Student: The target is an HMA domain-containing protein from Bacillota, and the site is a mostly helical surface with adjoining loops. The binder is a nanobody.

Target sequence: MQKITLKIDGMACGMCESHINDVIRKTFPVKKVTSSHSKGETVILAEQVPDEQKLRDVIGETGYRVLSFEAGPYEKKGWFGRGRR

Starting nanobody: QVQLVETGGGLVQPGGSLRLSCTASGFPFSIFQMNWVRQAPGKGLEWLSGIDGLDDSTYYADSVKGRFTISRDNAKNTLYLQMNSLQPDDTAVYFCAKPERVTPYPVRDPSLMAYWGQGTQVTVSS

Modelled complex:
């Protein structure tokens, strides 16, 4: 499982959050996607990291801009999640 | 480059049927609302129908509702318009068109279409 974190410029309201999530779900096989207009951030959980340029392109078609793209392994913080990890 | 290419126009008798196709390239077709717009001789542009990219909702102008059916095939990047019960006042150039951006709301105004095909002539005459 991979976690992708996007910083997105121009996301101003909750409708923008749903719209971005829907575009991502239509374009990529994802397990979960959430967007926060207050953080300017979208988080994707997927088995494979989406192609970064394609992701930037489809989000750009909504009029928003990806400022950063970070991806890495996603690990649930069960009994290891206390403080140090 | 965005390209939209219409095919399938022609001459039909009143009451006839015709299916238009529009092949798209140069943009992420599957997320855009795609649209059919027509221009009858000496008239302005008339939006006819749209199909949403995200949930495939379909929209129709009252003038064609019940006679025309819009559909899409995202695997082929192709938009379709099935036209039934054609009448002489359906005679027009038919255009495939898309808005500039992907929006959460339907776009029904021809002035908001940013990219257009060359058009295909449909003539309904006895």
């Amino acid at each position: 499982m991979q976690k992708i974190t996007l910083k997105i410029d121009g996301m101003a309201c909750g409708m923008c959050e749903s719209h971005i999530n829907d575009v991502i779900r239509k374009t990529f096989p994802v397990k979960k996607v959430t967007s926060s207009h207050s953080k300017g951030e979208t988080v994707i959980l997927a088995e494979q990291v989406p192609d970064e340029q394609k992701l930037r392109d489809v989000i750009g078609e909504t009029g928003y801009r990806v400022l950063s793209f970070e991806a890495g392994p996603y690990e649930k913080k069960g009994w290891f999640g206390r403080g140090r990890r | 480059q965005v390209q939209l290419v219409e095919t399938g126009g022609g001459l039909v008798q009143p009451g006839g049927s015709l299916r238009l196709s529009c092949t798209a390239s140069g943009f992420p077709f599957s997320i855009f609302q795609m649209n059919w717009v027509r221009q009858a001789p000496g008239k302005g542009l008339e939006w006819l129908s749209g199909i949403d990219g995200l949930d495939d909702s379909t929209y129709y102008a009252d003038s064609v509702k019940g006679r025309f059916t819009i559909s899409r095939d995202n695997a082929k990047n192709t938009l379709y318009l099935q036209m039934n019960s054609l009448q002489p006042d359906d005679t027009a150039v038919y255009f495939c068109a898309k808005p500039e951006r992907v929006t959460p709301y339907p776009v029904r105004d021809p002035s908001l279409m940013a990219y257009w095909g060359q058009g295909t002539q449909v003539t309904v005459s006895s």

How do they meet?

Tutor: These structures and outcomes are all computed predictions, with no binding measurements behind them. Numbering runs sequentially along each chain, without an antibody scheme. The binder's CDR1 loop lies against target Lys26, Val58 and Glu61, and CDR2 meets Asp22, Val23 and Lys26. CDR3 reaches target Met15, His19 and the stretch from Glu61 to Gly63. Each round makes a change to the best design so far, the incumbent, and is judged against it.

Student: The opening change is V102T in CDR3. Binder Val102 rests against target Glu61 and Thr62, with a hydrogen bond between its backbone and that of Glu61. What happens?

Tutor: The modelled interface improves, and this becomes the incumbent. Thr102 keeps those contacts and also packs against and hydrogen-bonds to target His19, while binder Ile31 loses touch with Val58. Threonine probably suits the spot because it offers a hydroxyl within valine's branched shape.

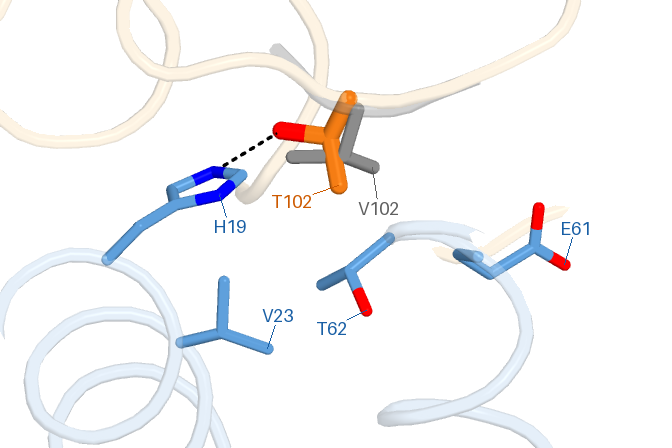
V102T with target His19, Val23, Glu61 and Thr62, showing the old side chain in gray, the new in orange and target residues in blue. Here and below, any dashes link polar atoms that lie close in one sampled model; a bond that most other predictions lack is treated as absent in the text.

Student: In CDR1, Ile31 now touches target Val23, Lys26 and Glu61. How does I31L fare?

Tutor: It scores far below the incumbent, and the binder no longer has a reliable placement. Leucine is just as large but branches farther from the backbone, which suggests that shape matters here beyond hydrophobicity.

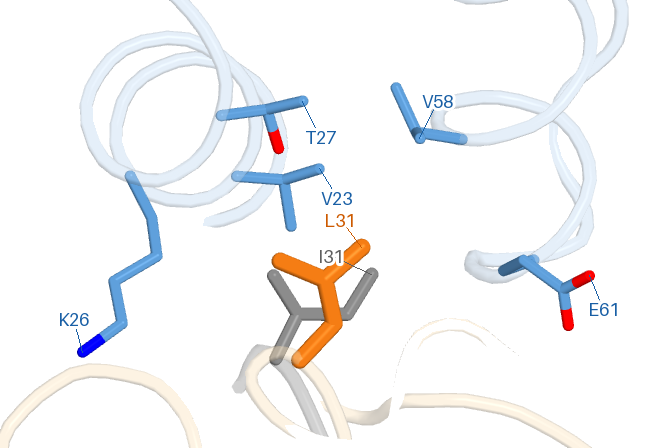
I31L beside target Val23, Lys26, Thr27, Val58 and Glu61.

Student: What about Y105E? Tyr105, in CDR3, has no consistent contact with the target.

Tutor: That is predicted to impair binding severely, leaving the docking uncertain. No lost contact explains it. The ring may support the loop, or a negative charge may be unwelcome near target Met15.

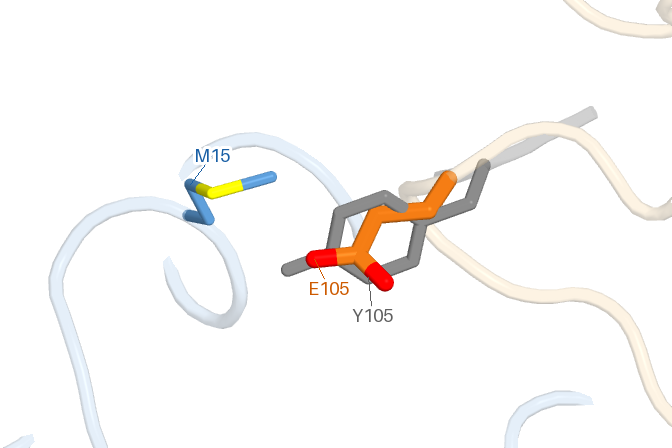
Y105E shown with target Met15.

Student: Leu54 in CDR2 lies against target Asp22, Val23 and Lys26. What does L54I do?

Tutor: The score is essentially level, so the incumbent keeps leucine. Ile54 touches the same residues and its backbone hydrogen-bonds to Lys26, while binder Thr102 gains a backbone bond to target His19. Either aliphatic side chain seems to cover this patch, and extra hydrogen bonds need not bring a net gain.

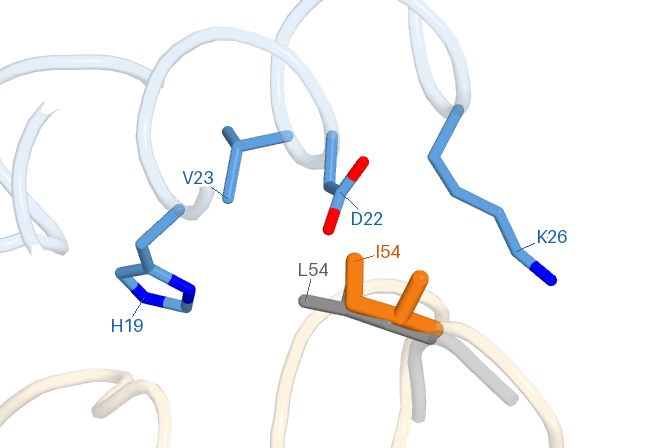
L54I with target His19, Asp22, Val23 and Lys26.

Student: Next door, binder Gly53 hydrogen-bonds through its backbone to target Lys26. What follows from G53E?

Tutor: The modelled interface deteriorates sharply, and no trustworthy arrangement emerges. Glycine takes little room and allows unusual backbone angles, so glutamate may crowd the site or distort the loop.

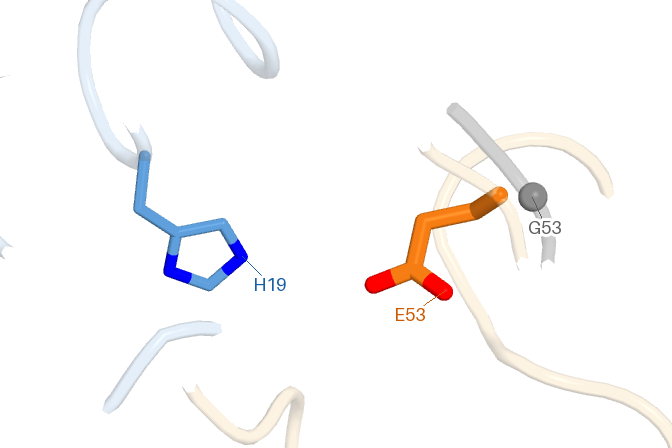
G53E laid onto the earlier design's pose, with target His19.

Student: Back at binder Leu54, on target Asp22, Val23 and Lys26, how does L54Y compare?

Tutor: It is far inferior by the score, with no dependable pose to inspect. Since leucine and isoleucine both serve, the likely problem is fitting a large, rigid ring against this helix.

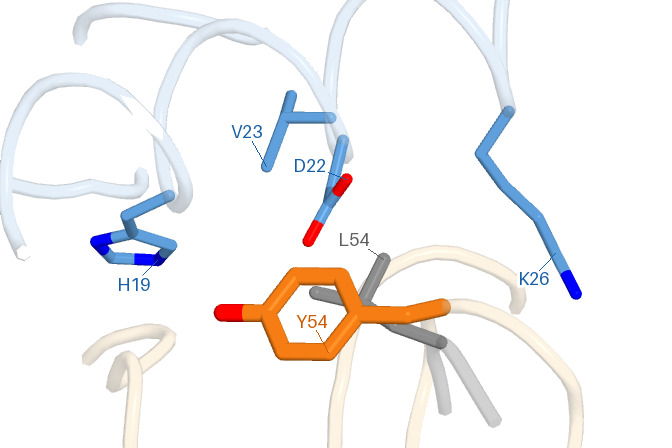
L54Y near target His19, Asp22, Val23 and Lys26.

Student: Phe32 in CDR1 leans on target Glu61. F32R puts a positive charge near that acid. What is the result?

Tutor: It scores well below the incumbent, a large drop, and the binder's position becomes unclear. The ring may cover the glutamate's carbon chain or brace CDR1. A nearby opposite charge does not guarantee a useful salt bridge.

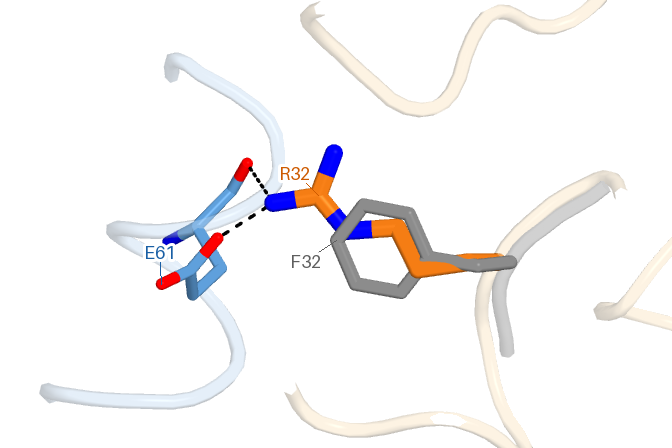
F32R alongside target Glu61.

Student: In CDR3, Thr103 only grazes target His19. And T103S?

Tutor: The modelled interface deteriorates. Ser103 still just brushes His19, but binder Thr102 loses its packing against target His19, Glu61 and Thr62. The branch on Thr103 may help hold its neighbour in place.

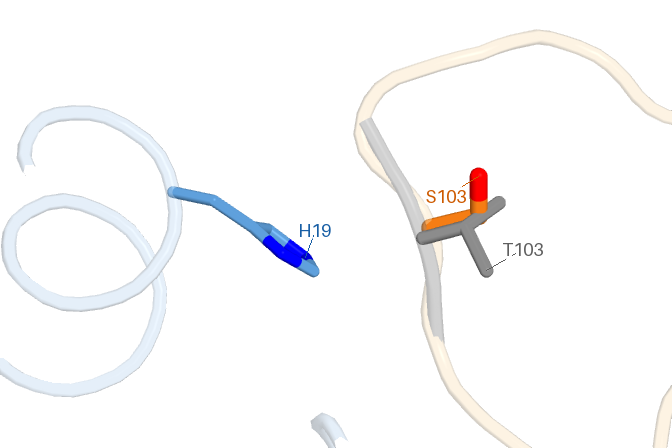
T103S with target His19.

Student: Binder Pro104 sits against target Met15 and His19. How does P104A turn out?

Tutor: It is predicted to impair binding greatly, and the complex cannot be placed with confidence. Proline probably supplies both a compact packing surface and a constraint on CDR3 that alanine lacks.

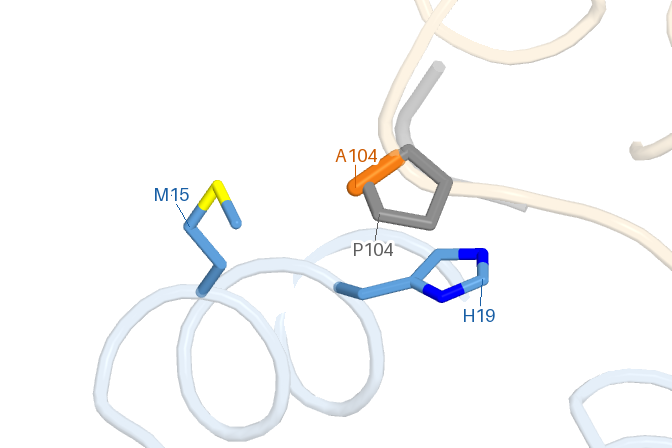
P104A beside target Met15 and His19.

Student: Pro28, in CDR1, touches target Glu61 at this stage. What does the round with P28Y show?

Tutor: The modelled interface improves greatly, giving a new incumbent. Tyr28 lies against target Lys54, Asp57 and Val58, and binder Thr103 gains a backbone hydrogen bond to target His19. The long aromatic side chain plausibly covers helix surface beyond proline's reach, including the carbon portions of charged residues.

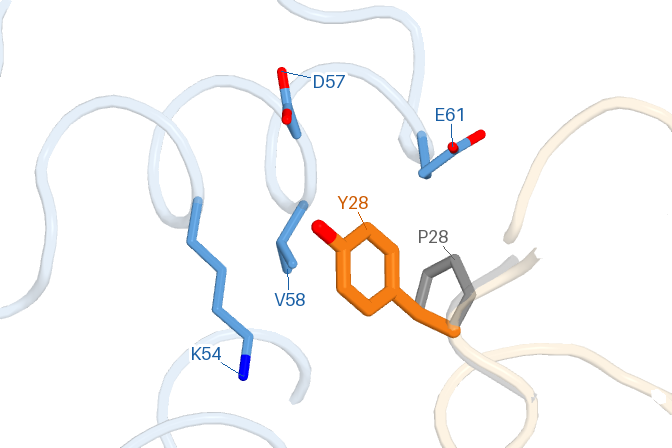
P28Y with target Lys54, Asp57, Val58 and Glu61.

Student: Binder Ile31 still meets target Val23, Lys26 and Glu61. What comes of the polar change I31Q?

Tutor: It is much inferior by the score, and the model settles on no convincing pose. Glutamine could in principle hydrogen-bond to the charged residues, but taken with leucine, this points to a need for isoleucine's particular nonpolar shape.

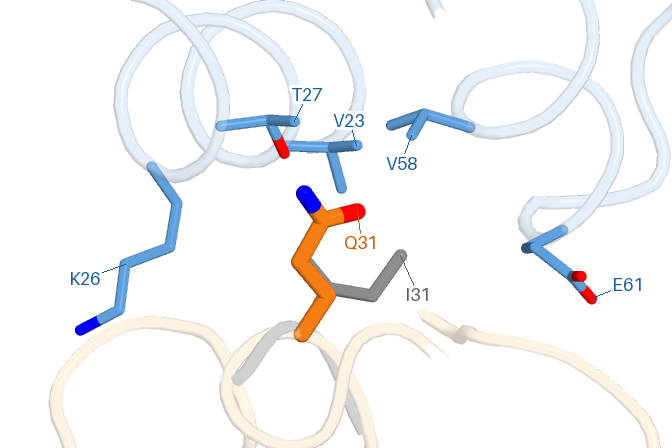
I31Q laid onto the earlier design's pose, with target Val23, Lys26, Thr27, Val58 and Glu61.

Student: Beside it in CDR1, Ser30 contacts target Lys26. What about S30Y?

Tutor: That scores above the incumbent and is carried forward. Tyr30 packs against target Lys26 and Thr27 and hydrogen-bonds to Thr27, while binder Thr102 gains a backbone bond to target His19. Lys26 loses its packing with binder Ile31 and its bond to binder Gly53. Tyrosine's broad surface and polar tip apparently outweigh those losses.

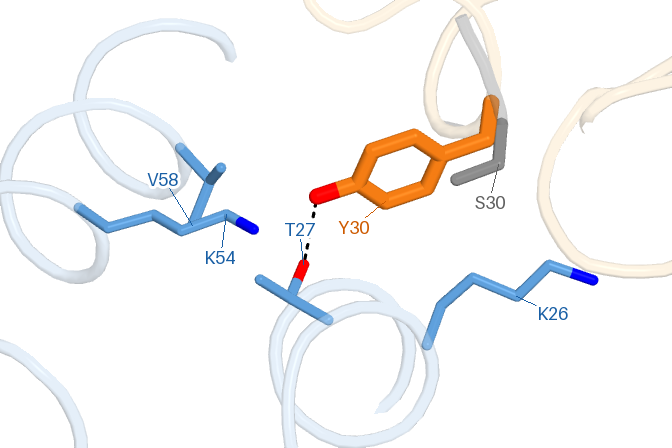
S30Y among target Lys26, Thr27, Lys54 and Val58.

Student: Binder Tyr105 now rests on target Met15. Y105F removes its hydroxyl. Does that matter?

Tutor: Predicted binding is about unchanged, and tyrosine stays. Phe105 still contacts Met15. Elsewhere, binder Arg101 gains a hydrogen bond to the backbone of target Gly60, and binder Thr102 loses its packing with His19. The hydroxyl looks dispensable.

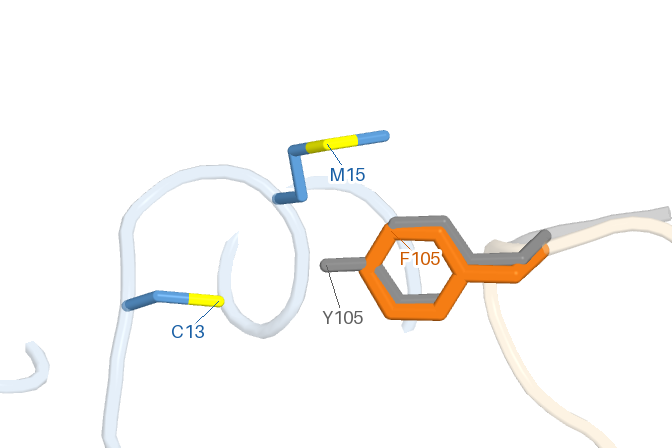
Y105F with target Cys13 and Met15.

Student: Binder Thr102 packs against target His19, Glu61 and Thr62, with hydrogen bonds to His19 and the Glu61 backbone. How does T102Y do?

Tutor: The modelled interface deteriorates badly, with no credible docking left. Valine and threonine both fit here, so tyrosine is probably too bulky for a place where the two backbones come so close.

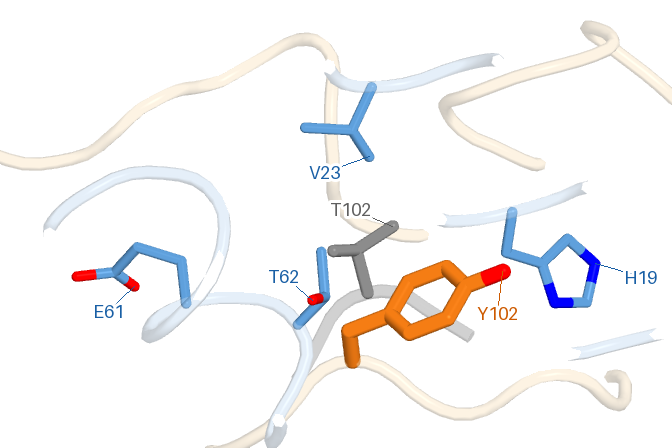
T102Y amid target His19, Val23, Glu61 and Thr62.

Student: P104L puts a larger hydrophobic residue where binder Pro104 meets target Met15 and His19. What is predicted?

Tutor: It scores far below the incumbent. Leu104 reaches both residues, but binder Thr102 loses its backbone bond to His19 and its packing with His19 and Glu61. New hydrogen bonds, from binder Gly53 to target Lys26 and from Thr102 to the Glu61 backbone, do not compensate. With alanine also disfavored, proline's control of loop shape seems the important property.

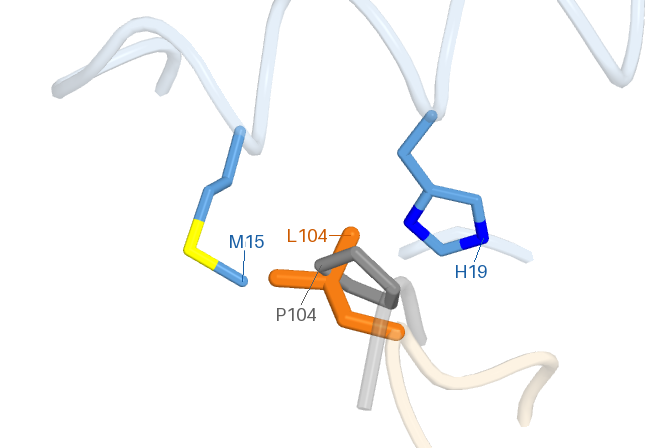
P104L next to target Met15 and His19.

Student: Binder Thr103 now has that backbone hydrogen bond to target His19. What happens with T103P?

Tutor: It is predicted to impair binding heavily. Pro103 lacks the bond and scarcely reaches His19. Binder Thr102 gains a hydrogen bond to the target's Glu61 backbone but stops packing against His19, Glu61 and Thr62. Proline has no amide hydrogen to donate and, like serine here, may shift its neighbour.

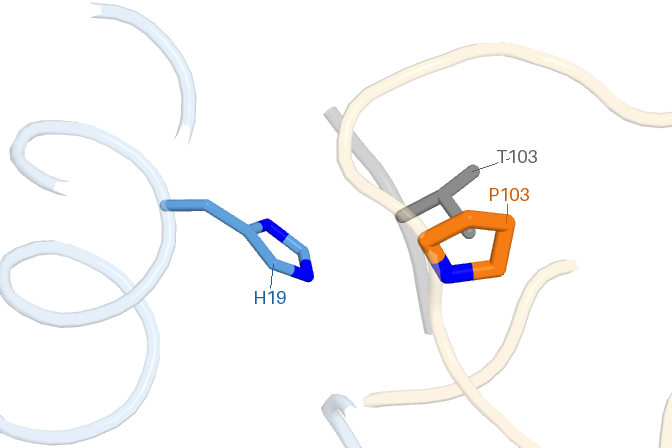
T103P shown with target His19.

Student: And Y105M, where the binder's tyrosine lies on target Met15?

Tutor: That is inferior by the score. Met105 still touches Met15, so the contacts alone do not explain the drop. With phenylalanine tolerated and glutamate strongly disfavored, a flat aromatic ring seems to serve better than a flexible chain.

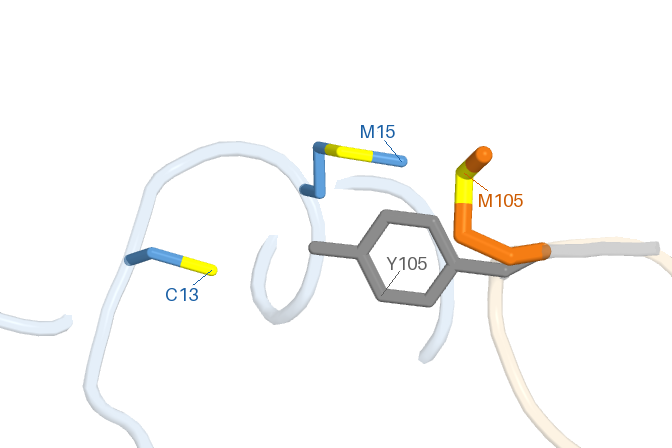
Y105M beside target Cys13 and Met15.

Student: Binder Ile31 currently contacts target Val58 and Glu61. How does I31Y compare?

Tutor: It scores far below the incumbent and yields no reliable pose. The ring may simply not fit, consistent with the narrow shape preference that leucine and glutamine suggest.

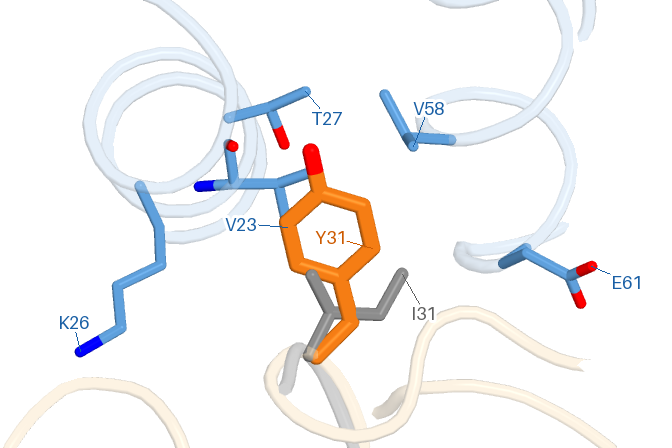
I31Y with target Val23, Lys26, Thr27, Val58 and Glu61.

Student: Which design comes out best overall?

Tutor: The one carrying P28Y/S30Y/V102T. It is far superior to the start by the score, and its interface is predicted with confidence.

Final sequence: QVQLVETGGGLVQPGGSLRLSCTASGFYFYIFQMNWVRQAPGKGLEWLSGIDGLDDSTYYADSVKGRFTISRDNAKNTLYLQMNSLQPDDTAVYFCAKPERTTPYPVRDPSLMAYWGQGTQVTVSS

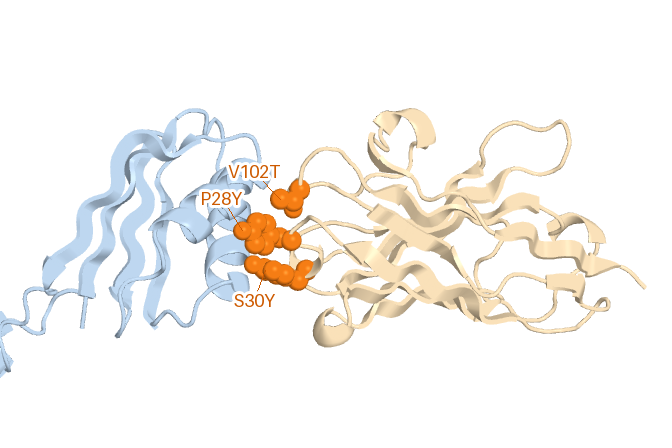
The whole final complex, with the target pale blue, the binder pale orange and the side chains that differ from the start as orange spheres.

Student: What does this target want from a binder, then?

Tutor: In CDR1, the predictions favor tyrosines that spread across the helices: Tyr28 on target Lys54, Asp57 and Val58, and Tyr30 on Lys26 and Thr27. They favor keeping binder Ile31 and Phe32 against target Glu61. In CDR2, they prefer glycine at 53 and leucine or isoleucine at 54, over target Asp22, Val23 and Lys26.

In CDR3, they favor a small, branched, polar Thr102, bonding to target His19 while pairing backbones with Glu61. Binder Thr103 and Pro104 appear to hold that arrangement, and Pro104 and an aromatic residue at 105 cover target Met15.

The predictions disfavor bulky tyrosine at binder positions 31, 54 and 102, the charged residues tried at 32, 53 and 105, and the replacements tried at 103 and 104. Even leucine for isoleucine at 31 is costly. Added bulk pays at 28 and 30, while the positions that already fit closely are best served by keeping their shape.